The surface of VacJ from Phaeodactylibacter that concerns us is made mostly of loops, with parts of helices and a little strand. Acidic side chains are scattered across it, among aromatic and aliphatic ones. Our candidate for covering it is a helical minibinder of 79 residues.

Target sequence: MDFYKINRTALVVKPKPALIEWANEVFPEQPLDYADMDQHDEADIFLLPDFEDVEDVLSHLKANVEDLLSVLLEGWSLDENDWPETLDWALFERFYDYHVETMVTDTIEED

Starting binder: SEEERKAYEKRAIALLALIPNADPEEFKEILDELFDVVRESGDLKIHHQVYTQIRVRKYLYSEEKRELAIEFLKKLRRL

Modelled complex:
Amino acid sequence: MDFYKINRTALVVKPKPALIEWANEVFPEQPLDYADMDQHDEADIFLLPDFEDVEDVLSHLKANVEDLLSVLLEGWSLDENDWPETLDWALFERFYDYHVETMVTDTIEED
Amino acid sequence: SEEERKAYEKRAIALLALIPNADPEEFKEILDELFDVVRESGDLKIHHQVYTQIRVRKYLYSEEKRELAIEFLKKLRRL
Repeated sequence: MDFYKINRTALVVKPKPALIEWANEVFPEQPLDYADMDQHDEADIFLLPDFEDVEDVLSHLKANVEDLLSVLLEGWSLDENDWPETLDWALFERFYDYHVETMVTDTIEED
Repeated sequence: SEEERKAYEKRAIALLALIPNADPEEFKEILDELFDVVRESGDLKIHHQVYTQIRVRKYLYSEEKRELAIEFLKKLRRL
């Protein structure tokens, strides 16, 4: 097995209880239990540009938060009328925990 | 085209809405159609929607439906 460092920053995103509360309001027929779901769920991972420091990563995320939230919320509801009216950084932090990882290693040489 | 993407999106939503009341045989048929919709659309948003909806709810399914969902998700990841 070979190891290739890639010039990307990884954003790891996981739901918070508030997101699940919103999802259950939208689809009350199939309610989720956050504690059960969190034990079985997977994180969402986004490959970002390679930034020199965390402050630049945060600025980039904040500048693009509407697009980031749109991609995330589309997974929970395809109907945008179900979404909170304002897609801003405060909403992102209310719905998601996140962290940034700067050492990303690929085991595949391709592209 | 955007028109084709919207049609696939609408079809995916309709199929997902059938899941709560589907028995295992109906569920398998819904998953097979969802797979075709995702593959034919070639659209990342539709792929993520279908994957997410099944992924987060599979722990609620009966054992038979859960096994079908796990296999479906494996197929989607390879797509």

Every structure and outcome here is computed by comparing modelled interfaces, and none is measured. Each step makes substitutions in the working design, meaning the best binder so far. At the outset, the binder has no reliable placement on the target.

## Step 1: Thr52, Arg55 and Leu60

We begin in the binder's third helix, with no dependable contacts to consult. Do p.Thr52Met, p.Arg55Phe and p.Leu60Ala affect binding?

Prediction: They don't appear to. Met52 lies against target Gly75 and Phe55 against target Glu42, while Ala60 only grazes the surface. These contacts bring no evident advantage, so the starting design stays.

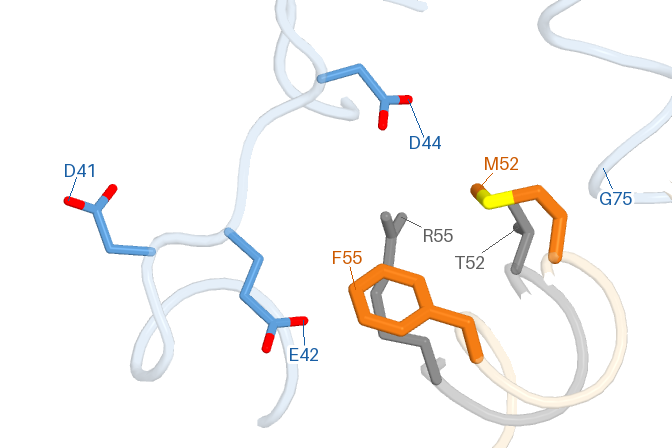
Binder p.Arg55Phe and p.Thr52Met, with old side chains gray, new ones orange, and target Asp41, Glu42, Asp44 and Gly75 blue. Here and below, any dashes link polar atoms that lie close in one sampled model; only those that persist from model to model count as bonds in the text.

## Step 2: Pro20, Arg55 and Arg57

What verdict would you give p.Pro20Glu in a loop, together with p.Arg55Val and p.Arg57Tyr in the third helix?

Prediction: Neutral; modelled binding is flat. The binder still finds no convincing position, leaving no contacts to interpret, and we keep none of these substitutions.

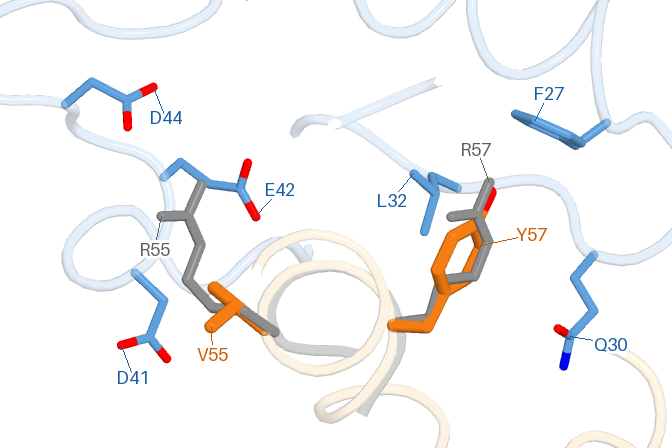
Binder p.Arg57Tyr and p.Arg55Val with target Phe27, Gln30, Leu32, Asp41, Glu42 and Asp44.

## Step 3: Tyr51

Is p.Tyr51His, which puts a smaller, more polar ring on the third helix, likely to strengthen binding?

Prediction: No, it is probably neutral. The placement remains uncertain, so we learn little about this position, and the binder keeps Tyr51.

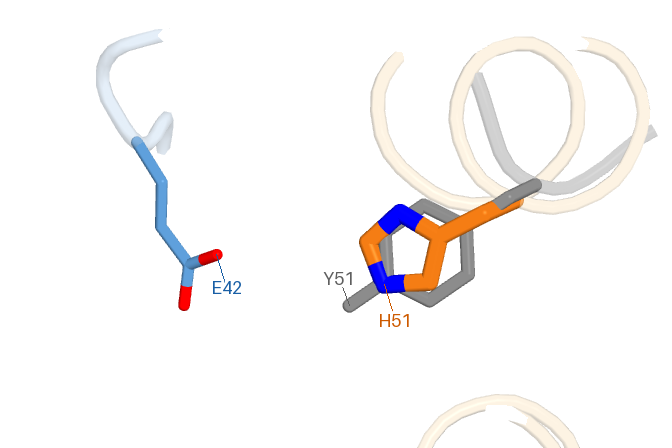
Binder p.Tyr51His with target Glu42.

## Step 4: His48, Gln49 and Thr52

Would p.His48Tyr, p.Gln49Phe and p.Thr52Asn, close together on the third helix, be expected to raise or lower binding?

Prediction: Raise it greatly, most likely. The binder now has a defined position. Its Tyr48 hydrogen-bonds to target Asp44 and rests against that residue, Leu72, Glu74 and Gly75. Its Phe49 covers the target from Glu74 to Leu78, and its Asn52 touches target Gly75 and Trp76, hydrogen-bonding to the Gly75 backbone.

The rings plausibly bury surface while the hydrogen bonds fix the helix's alignment, though no single substitution can take the credit. All three enter the working design.

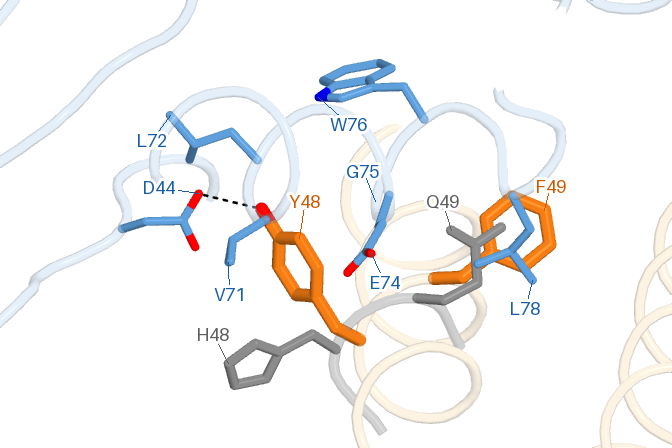
Binder p.Gln49Phe and p.His48Tyr with target Asp44, Val71, Leu72, Glu74, Gly75, Trp76 and Leu78.

## Step 5: Ala17

Ala17, in the binder's first helix, has no consistent target contact. Does p.Ala17Lys affect binding?

Prediction: It seems to; computed binding improves. Lys17 reaches target Phe27 and forms a salt bridge with target Glu29, and binder Leu16 now meets Phe27 too. Added reach and a complementary charge probably outweigh the contacts lost at target Gly75 and Trp76. We carry Lys17 forward.

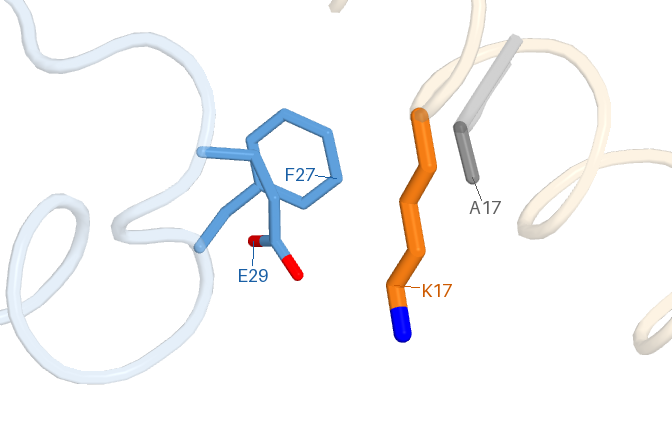
Binder p.Ala17Lys with target Phe27 and Glu29.

## Step 6: Arg57

Binder Arg57 touches target Phe27, Gln30 and Leu32 and hydrogen-bonds to the Gln30 backbone. What is your verdict on p.Arg57His?

Prediction: Neutral; expected binding hardly moves. Histidine preserves those interactions, suggesting that packing and hydrogen bonding matter more here than a full positive charge. The working design retains Arg57.

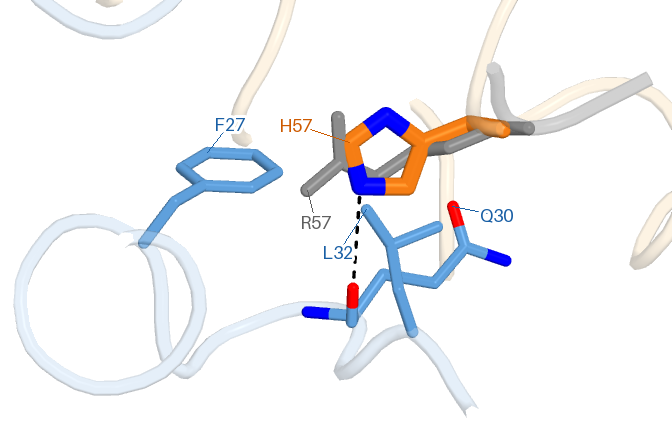
Binder p.Arg57His with target Phe27, Gln30 and Leu32.

## Step 7: Arg55

Binder Arg55 lies along target Asp41 and Glu42, hydrogen-bonds to the Ala43 backbone and forms a salt bridge with Asp44. Is p.Arg55Asn likely to strengthen binding?

Prediction: No, it probably weakens it. Asn55 offers just a hydrogen bond to target Glu42. A short, neutral amide seems a poor replacement for arginine in this acidic patch, so Arg55 stays.

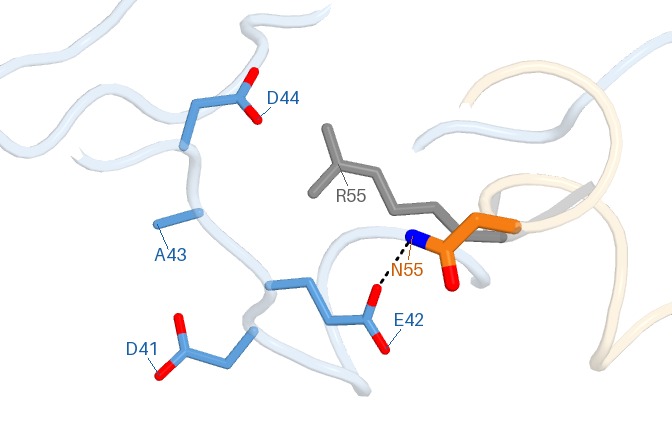
Binder p.Arg55Asn with target Asp41, Glu42, Ala43 and Asp44.

## Step 8: Glu9, Asn52 and Gln53

Glu9, in the binder's first helix, touches target Leu78, while binder Asn52 and Gln53 hydrogen-bond to the target's Gly75 backbone. Would p.Glu9Leu, p.Asn52Ser and p.Gln53Leu raise or lower binding?

Prediction: Lower it, most likely. Leu9 and Ser52 still touch target Leu78 and Gly75 respectively, and Leu53 meets target Phe27. Both hydrogen bonds to Gly75 vanish, however, which may explain the decline. We discard the set.

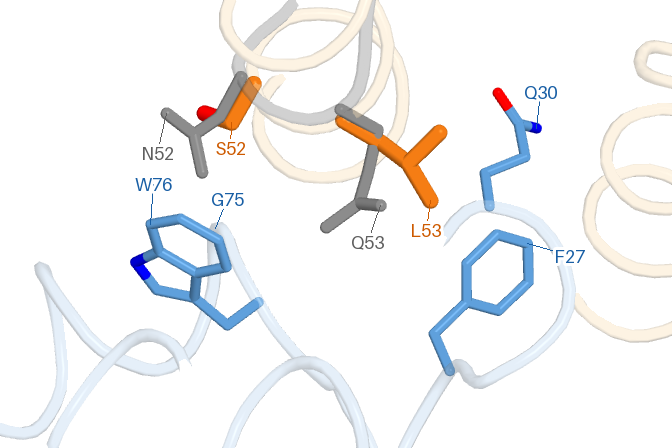
Binder p.Gln53Leu and p.Asn52Ser with target Phe27, Gln30, Gly75 and Trp76.

## Step 9: Lys17, Pro20 and Tyr59

Binder Lys17 pairs with target Glu29, and Pro20 touches target Gln30. Tyr59, on the binder's third helix, covers target Leu32, Asp36 and Met37 and hydrogen-bonds to the Asp33 backbone. Do p.Lys17His, p.Pro20Asn and p.Tyr59Met affect binding?

Prediction: They seem to; modelled binding weakens. Asn20 maintains its contact, but His17 lacks the salt bridge, and Met59 trades the tyrosine's partners for target Asp38. Either loss could be responsible, and the working design stands.

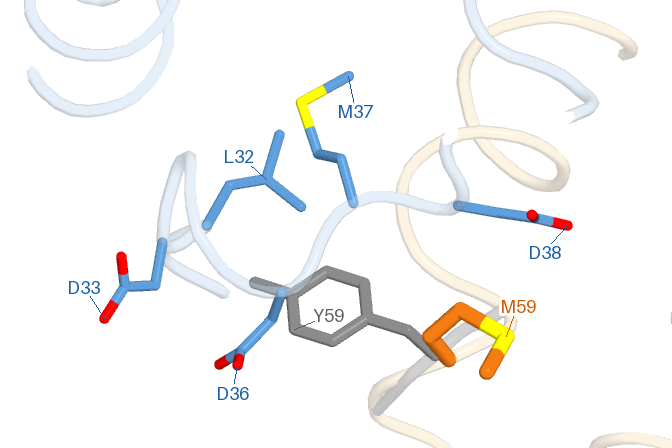
Binder p.Tyr59Met with target Leu32, Asp33, Asp36, Met37 and Asp38.

## Step 10: Tyr48, Asn52 and Tyr59

These binder residues each combine packing with a hydrogen bond, to target Asp44, Gly75 and Asp33 respectively. How would you judge p.Tyr48Arg, p.Asn52Asp and p.Tyr59Asn?

Prediction: Unfavourable; computed binding falls sharply. Arg48 bonds to the target's Val71 backbone and forms a salt bridge with Asp44, but binder Arg55 loses its own bridge there. Asp52 lacks the hydrogen bond to Gly75, and Asn59 has no lasting contact. The new charge pair apparently cannot repay these losses, so nothing is kept.

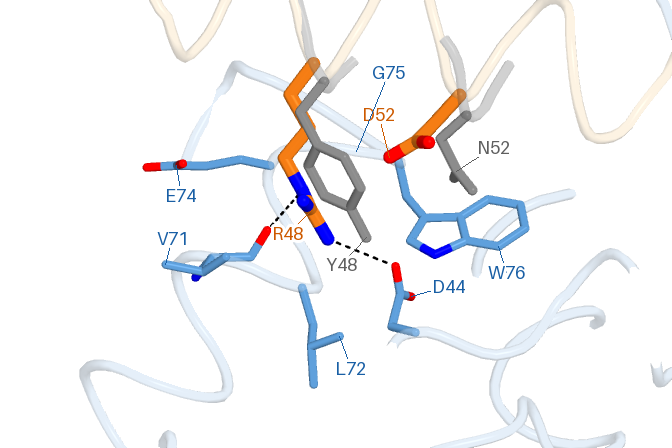
Binder p.Tyr48Arg and p.Asn52Asp with target Asp44, Val71, Leu72, Glu74, Gly75 and Trp76.

## Step 11: Pro20, Arg55 and Arg57

Binder Pro20 meets target Gln30, Arg55 spans target Asp41 to Asp44, and Arg57 touches target Phe27, Gln30 and Leu32. Are p.Pro20Gln, p.Arg55His and p.Arg57Leu likely to strengthen binding?

Prediction: No, they probably weaken it greatly. His55 hydrogen-bonds to target Asp41 and Glu42 but misses Asp44, while Gln20 and Leu57 simply lean on target Gln30. Binder Lys17 also loses packing. The damage may be spread over both patches, and we leave the set behind.

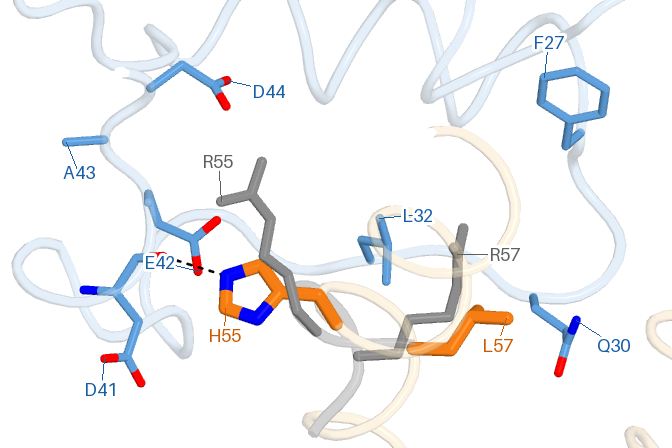
Binder p.Arg55His and p.Arg57Leu with target Phe27, Gln30, Leu32 and Asp41 through Asp44.

## Step 12: Glu9, Lys17 and Gln53

Binder Glu9 touches target Leu78, Lys17 pairs with target Glu29, and Gln53 bonds to target Gly75. Would you expect p.Glu9Asp, p.Lys17Glu and p.Gln53Ala to raise or lower binding?

Prediction: Lower it by a wide margin, most likely. Asp9 holds its contact, but Glu17 puts a negative charge beside target Glu29, and Ala53 merely brushes Gly75. Repulsion and a missing hydrogen bond are plausible causes that this step cannot separate. None is adopted.

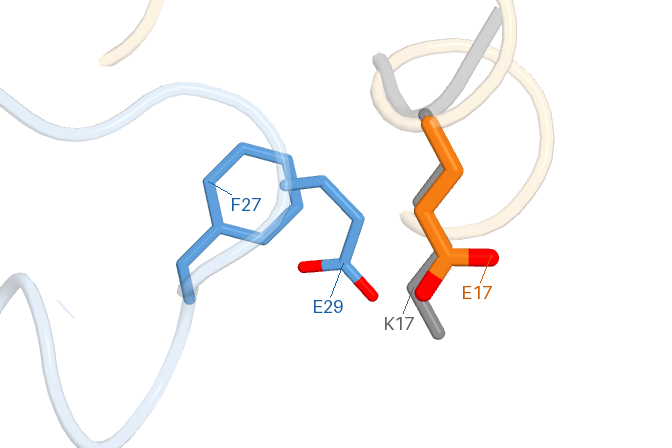
Binder p.Lys17Glu with target Phe27 and Glu29.

## Step 13: Leu16, Asn52 and Arg57

Binder Leu16 rests on target Phe27, while Asn52 and Arg57 bond to the target backbone at Gly75 and Gln30. Do p.Leu16Met, p.Asn52Trp and p.Arg57Leu affect binding?

Prediction: They seem to; expected binding is far weaker. Met16 has no stable partner. Trp52 still touches target Gly75 and Trp76, and Leu57 target Gln30, but neither makes the hydrogen bond. Binder Lys17 loses its salt bridge too. Packing alone seems insufficient, and the working design is unchanged.

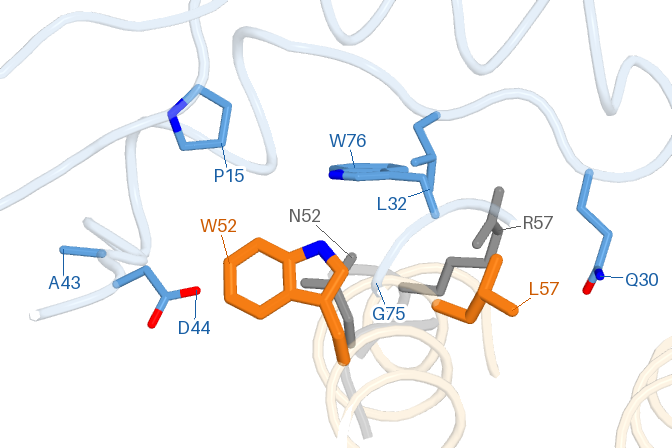
Binder p.Asn52Trp and p.Arg57Leu with target residues including Gln30, Leu32, Gly75 and Trp76.

## Step 14: Tyr61

Tyr61, in a binder loop, only skims target Gln30. What verdict would you give p.Tyr61Phe, which removes its hydroxyl?

Prediction: Unfavourable; modelled binding goes down. Phe61 skims the same residue, so its own contacts do not explain the result. Binder Tyr48 and Arg55 lose some interactions, which may indicate an indirect effect. We keep Tyr61.

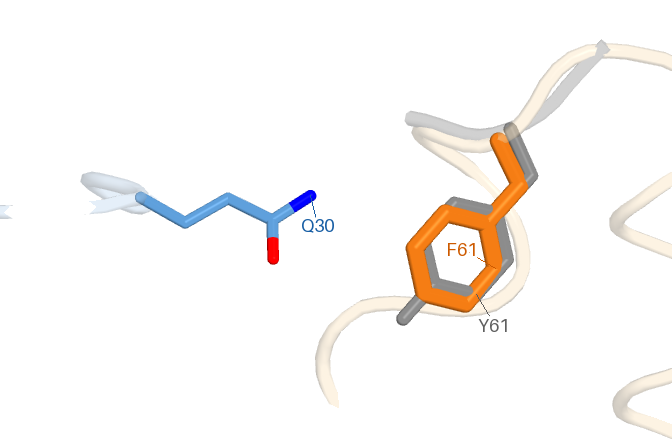
Binder p.Tyr61Phe with target Gln30.

## Step 15: Arg55

Besides pairing with target Asp44, binder Arg55 engages target Asp41, Glu42 and the Ala43 backbone. Is p.Arg55Lys, which preserves the charge, likely to strengthen binding?

Prediction: No, it probably weakens it. Lys55 retains the salt bridge but none of the rest. Alongside the asparagine result, this suggests that arginine's broad guanidinium group supplies packing and hydrogen bonding beyond its charge. Arg55 remains.

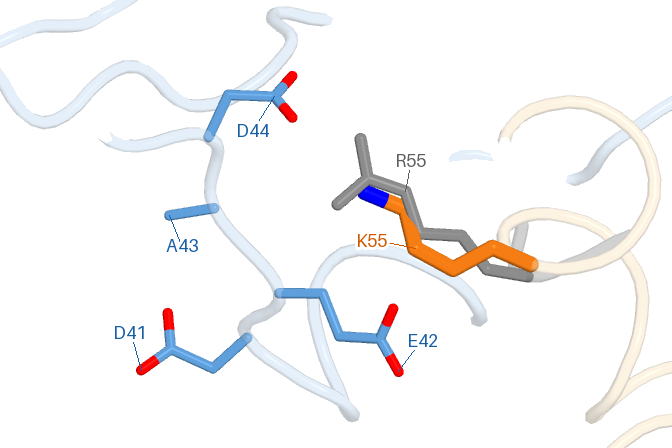
Binder p.Arg55Lys with target Asp41, Glu42, Ala43 and Asp44.

## Step 16: Phe49

Binder Phe49 sits against target Trp76, Ser77 and Leu78. Would p.Phe49Lys be expected to raise or lower binding?

Prediction: Lower it steeply, most likely. The binder can no longer be placed with confidence. Since only this residue changes, its ring appears to be an anchor that a flexible, charged chain cannot replace. We retain Phe49.

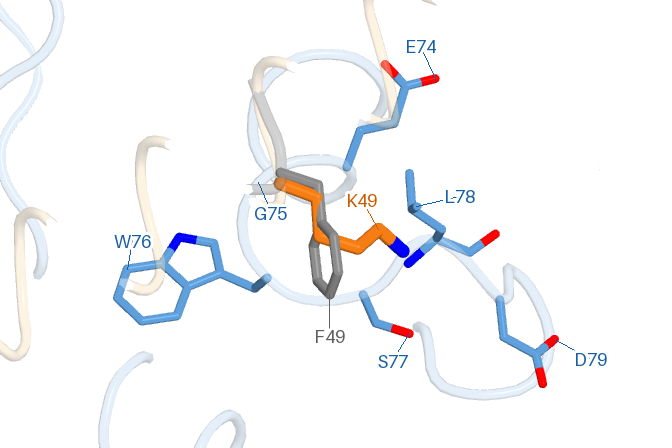
Binder p.Phe49Lys, laid onto the earlier design's pose, with target Glu74 through Asp79.

## Step 17: Phe49 again

Starting from the same contacts with target Trp76, Ser77 and Leu78, does p.Phe49Tyr affect binding?

Prediction: It doesn't appear to. Tyr49 covers those residues and target Gly75 as well, supporting the idea that the aromatic ring is what counts. With no clear gain, the working design keeps phenylalanine.

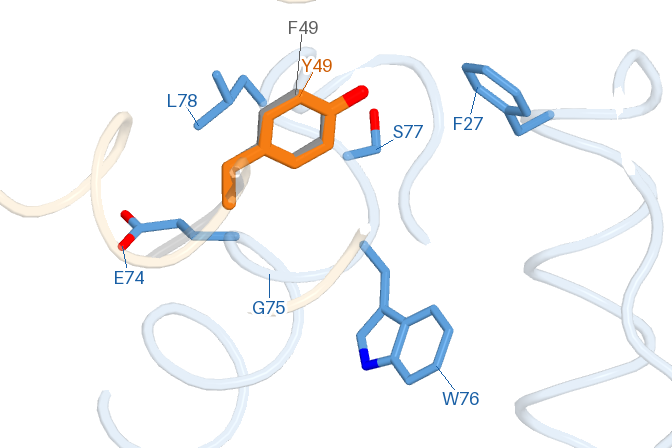
Binder p.Phe49Tyr with target Phe27 and Glu74 through Leu78.

## Step 18: Asn52, Lys58 and Lys65

Binder Asn52 bonds to target Gly75, and Lys58 forms a salt bridge with target Asp41. Lys65, in the binder's fourth helix, has no regular partner. How would you judge p.Asn52Thr, p.Lys58Arg and p.Lys65Arg?

Prediction: Unfavourable; computed binding declines. Thr52 preserves the packing without the hydrogen bond, while Arg58 and Arg65 scarcely reach target Glu42 and Gln30. The missing bond and salt bridge may both contribute, and we pass over the set.

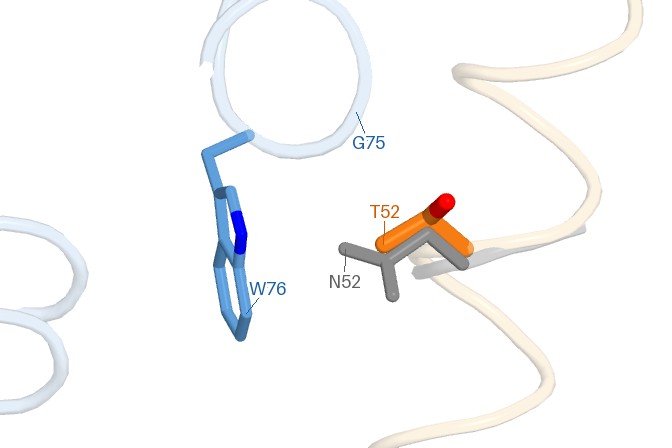
Binder p.Asn52Thr with target Gly75 and Trp76.

## Step 19: Tyr59

Binder Tyr59 lies over target Leu32, Asp36 and Met37 and bonds to the Asp33 backbone. Is p.Tyr59Asp likely to strengthen binding?

Prediction: No, it probably weakens it. Asp59 gives up those contacts and sits near the like charge of target Glu42. Lost ring packing would also fit the methionine and asparagine variants, with repulsion perhaps adding to the cost here. Tyr59 stays.

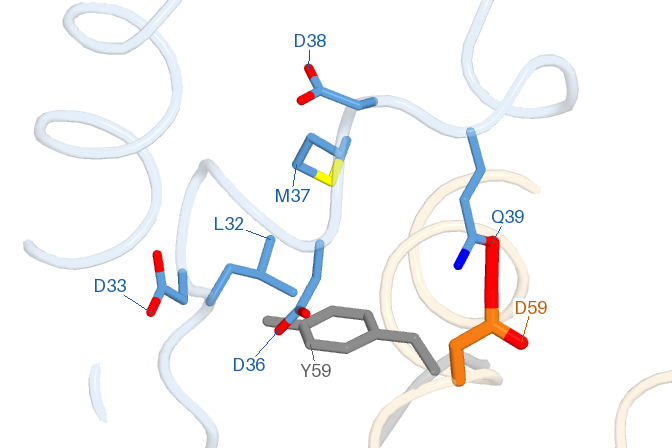
Binder p.Tyr59Asp with target Leu32, Asp33 and Asp36 through Gln39.

## What the target asks of a binder

The best design carries p.His48Tyr, p.Gln49Phe and p.Thr52Asn from step 4 and p.Ala17Lys from step 5. It has a confidently modelled interface and is predicted to bind far better than the start.

Final binder: SEEERKAYEKRAIALLKLIPNADPEEFKEILDELFDVVRESGDLKIHYFVYNQIRVRKYLYSEEKRELAIEFLKKLRRL

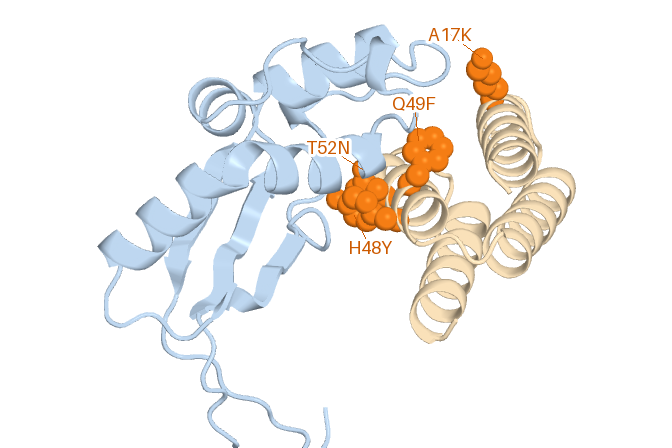
The final complex, with the target pale blue, the binder pale orange and side chains that differ from the start as orange spheres.

The predictions favour an interface carried by the binder's third helix. They call for an aromatic ring at position 49, phenylalanine or tyrosine, against target Trp76 to Leu78. They prefer arginine at 55 for the target's acidic stretch from Asp41 to Asp44, and tyrosine at 59 over target Leu32 and Met37. From the first helix, lysine at 17 complements target Phe27 and Glu29.

Binder Tyr48, Asn52 and Gln53 also appear useful, the first bonding to target Asp44 and the amides to the Gly75 backbone, though their evidence comes only from combined substitutions. Position 57 accepts arginine or histidine, each able to pack and bond to the target's Gln30 backbone.

The predictions argue against acidic residues at binder positions 17 and 59, lysine at 49, lysine or asparagine at 55, and replacements that sacrifice hydrogen bonds to the target backbone. Even removing the hydroxyl of binder Tyr61 is disfavoured. On this acidic surface, they reward positive charge where the side chain also fits and the aromatic contacts remain in place.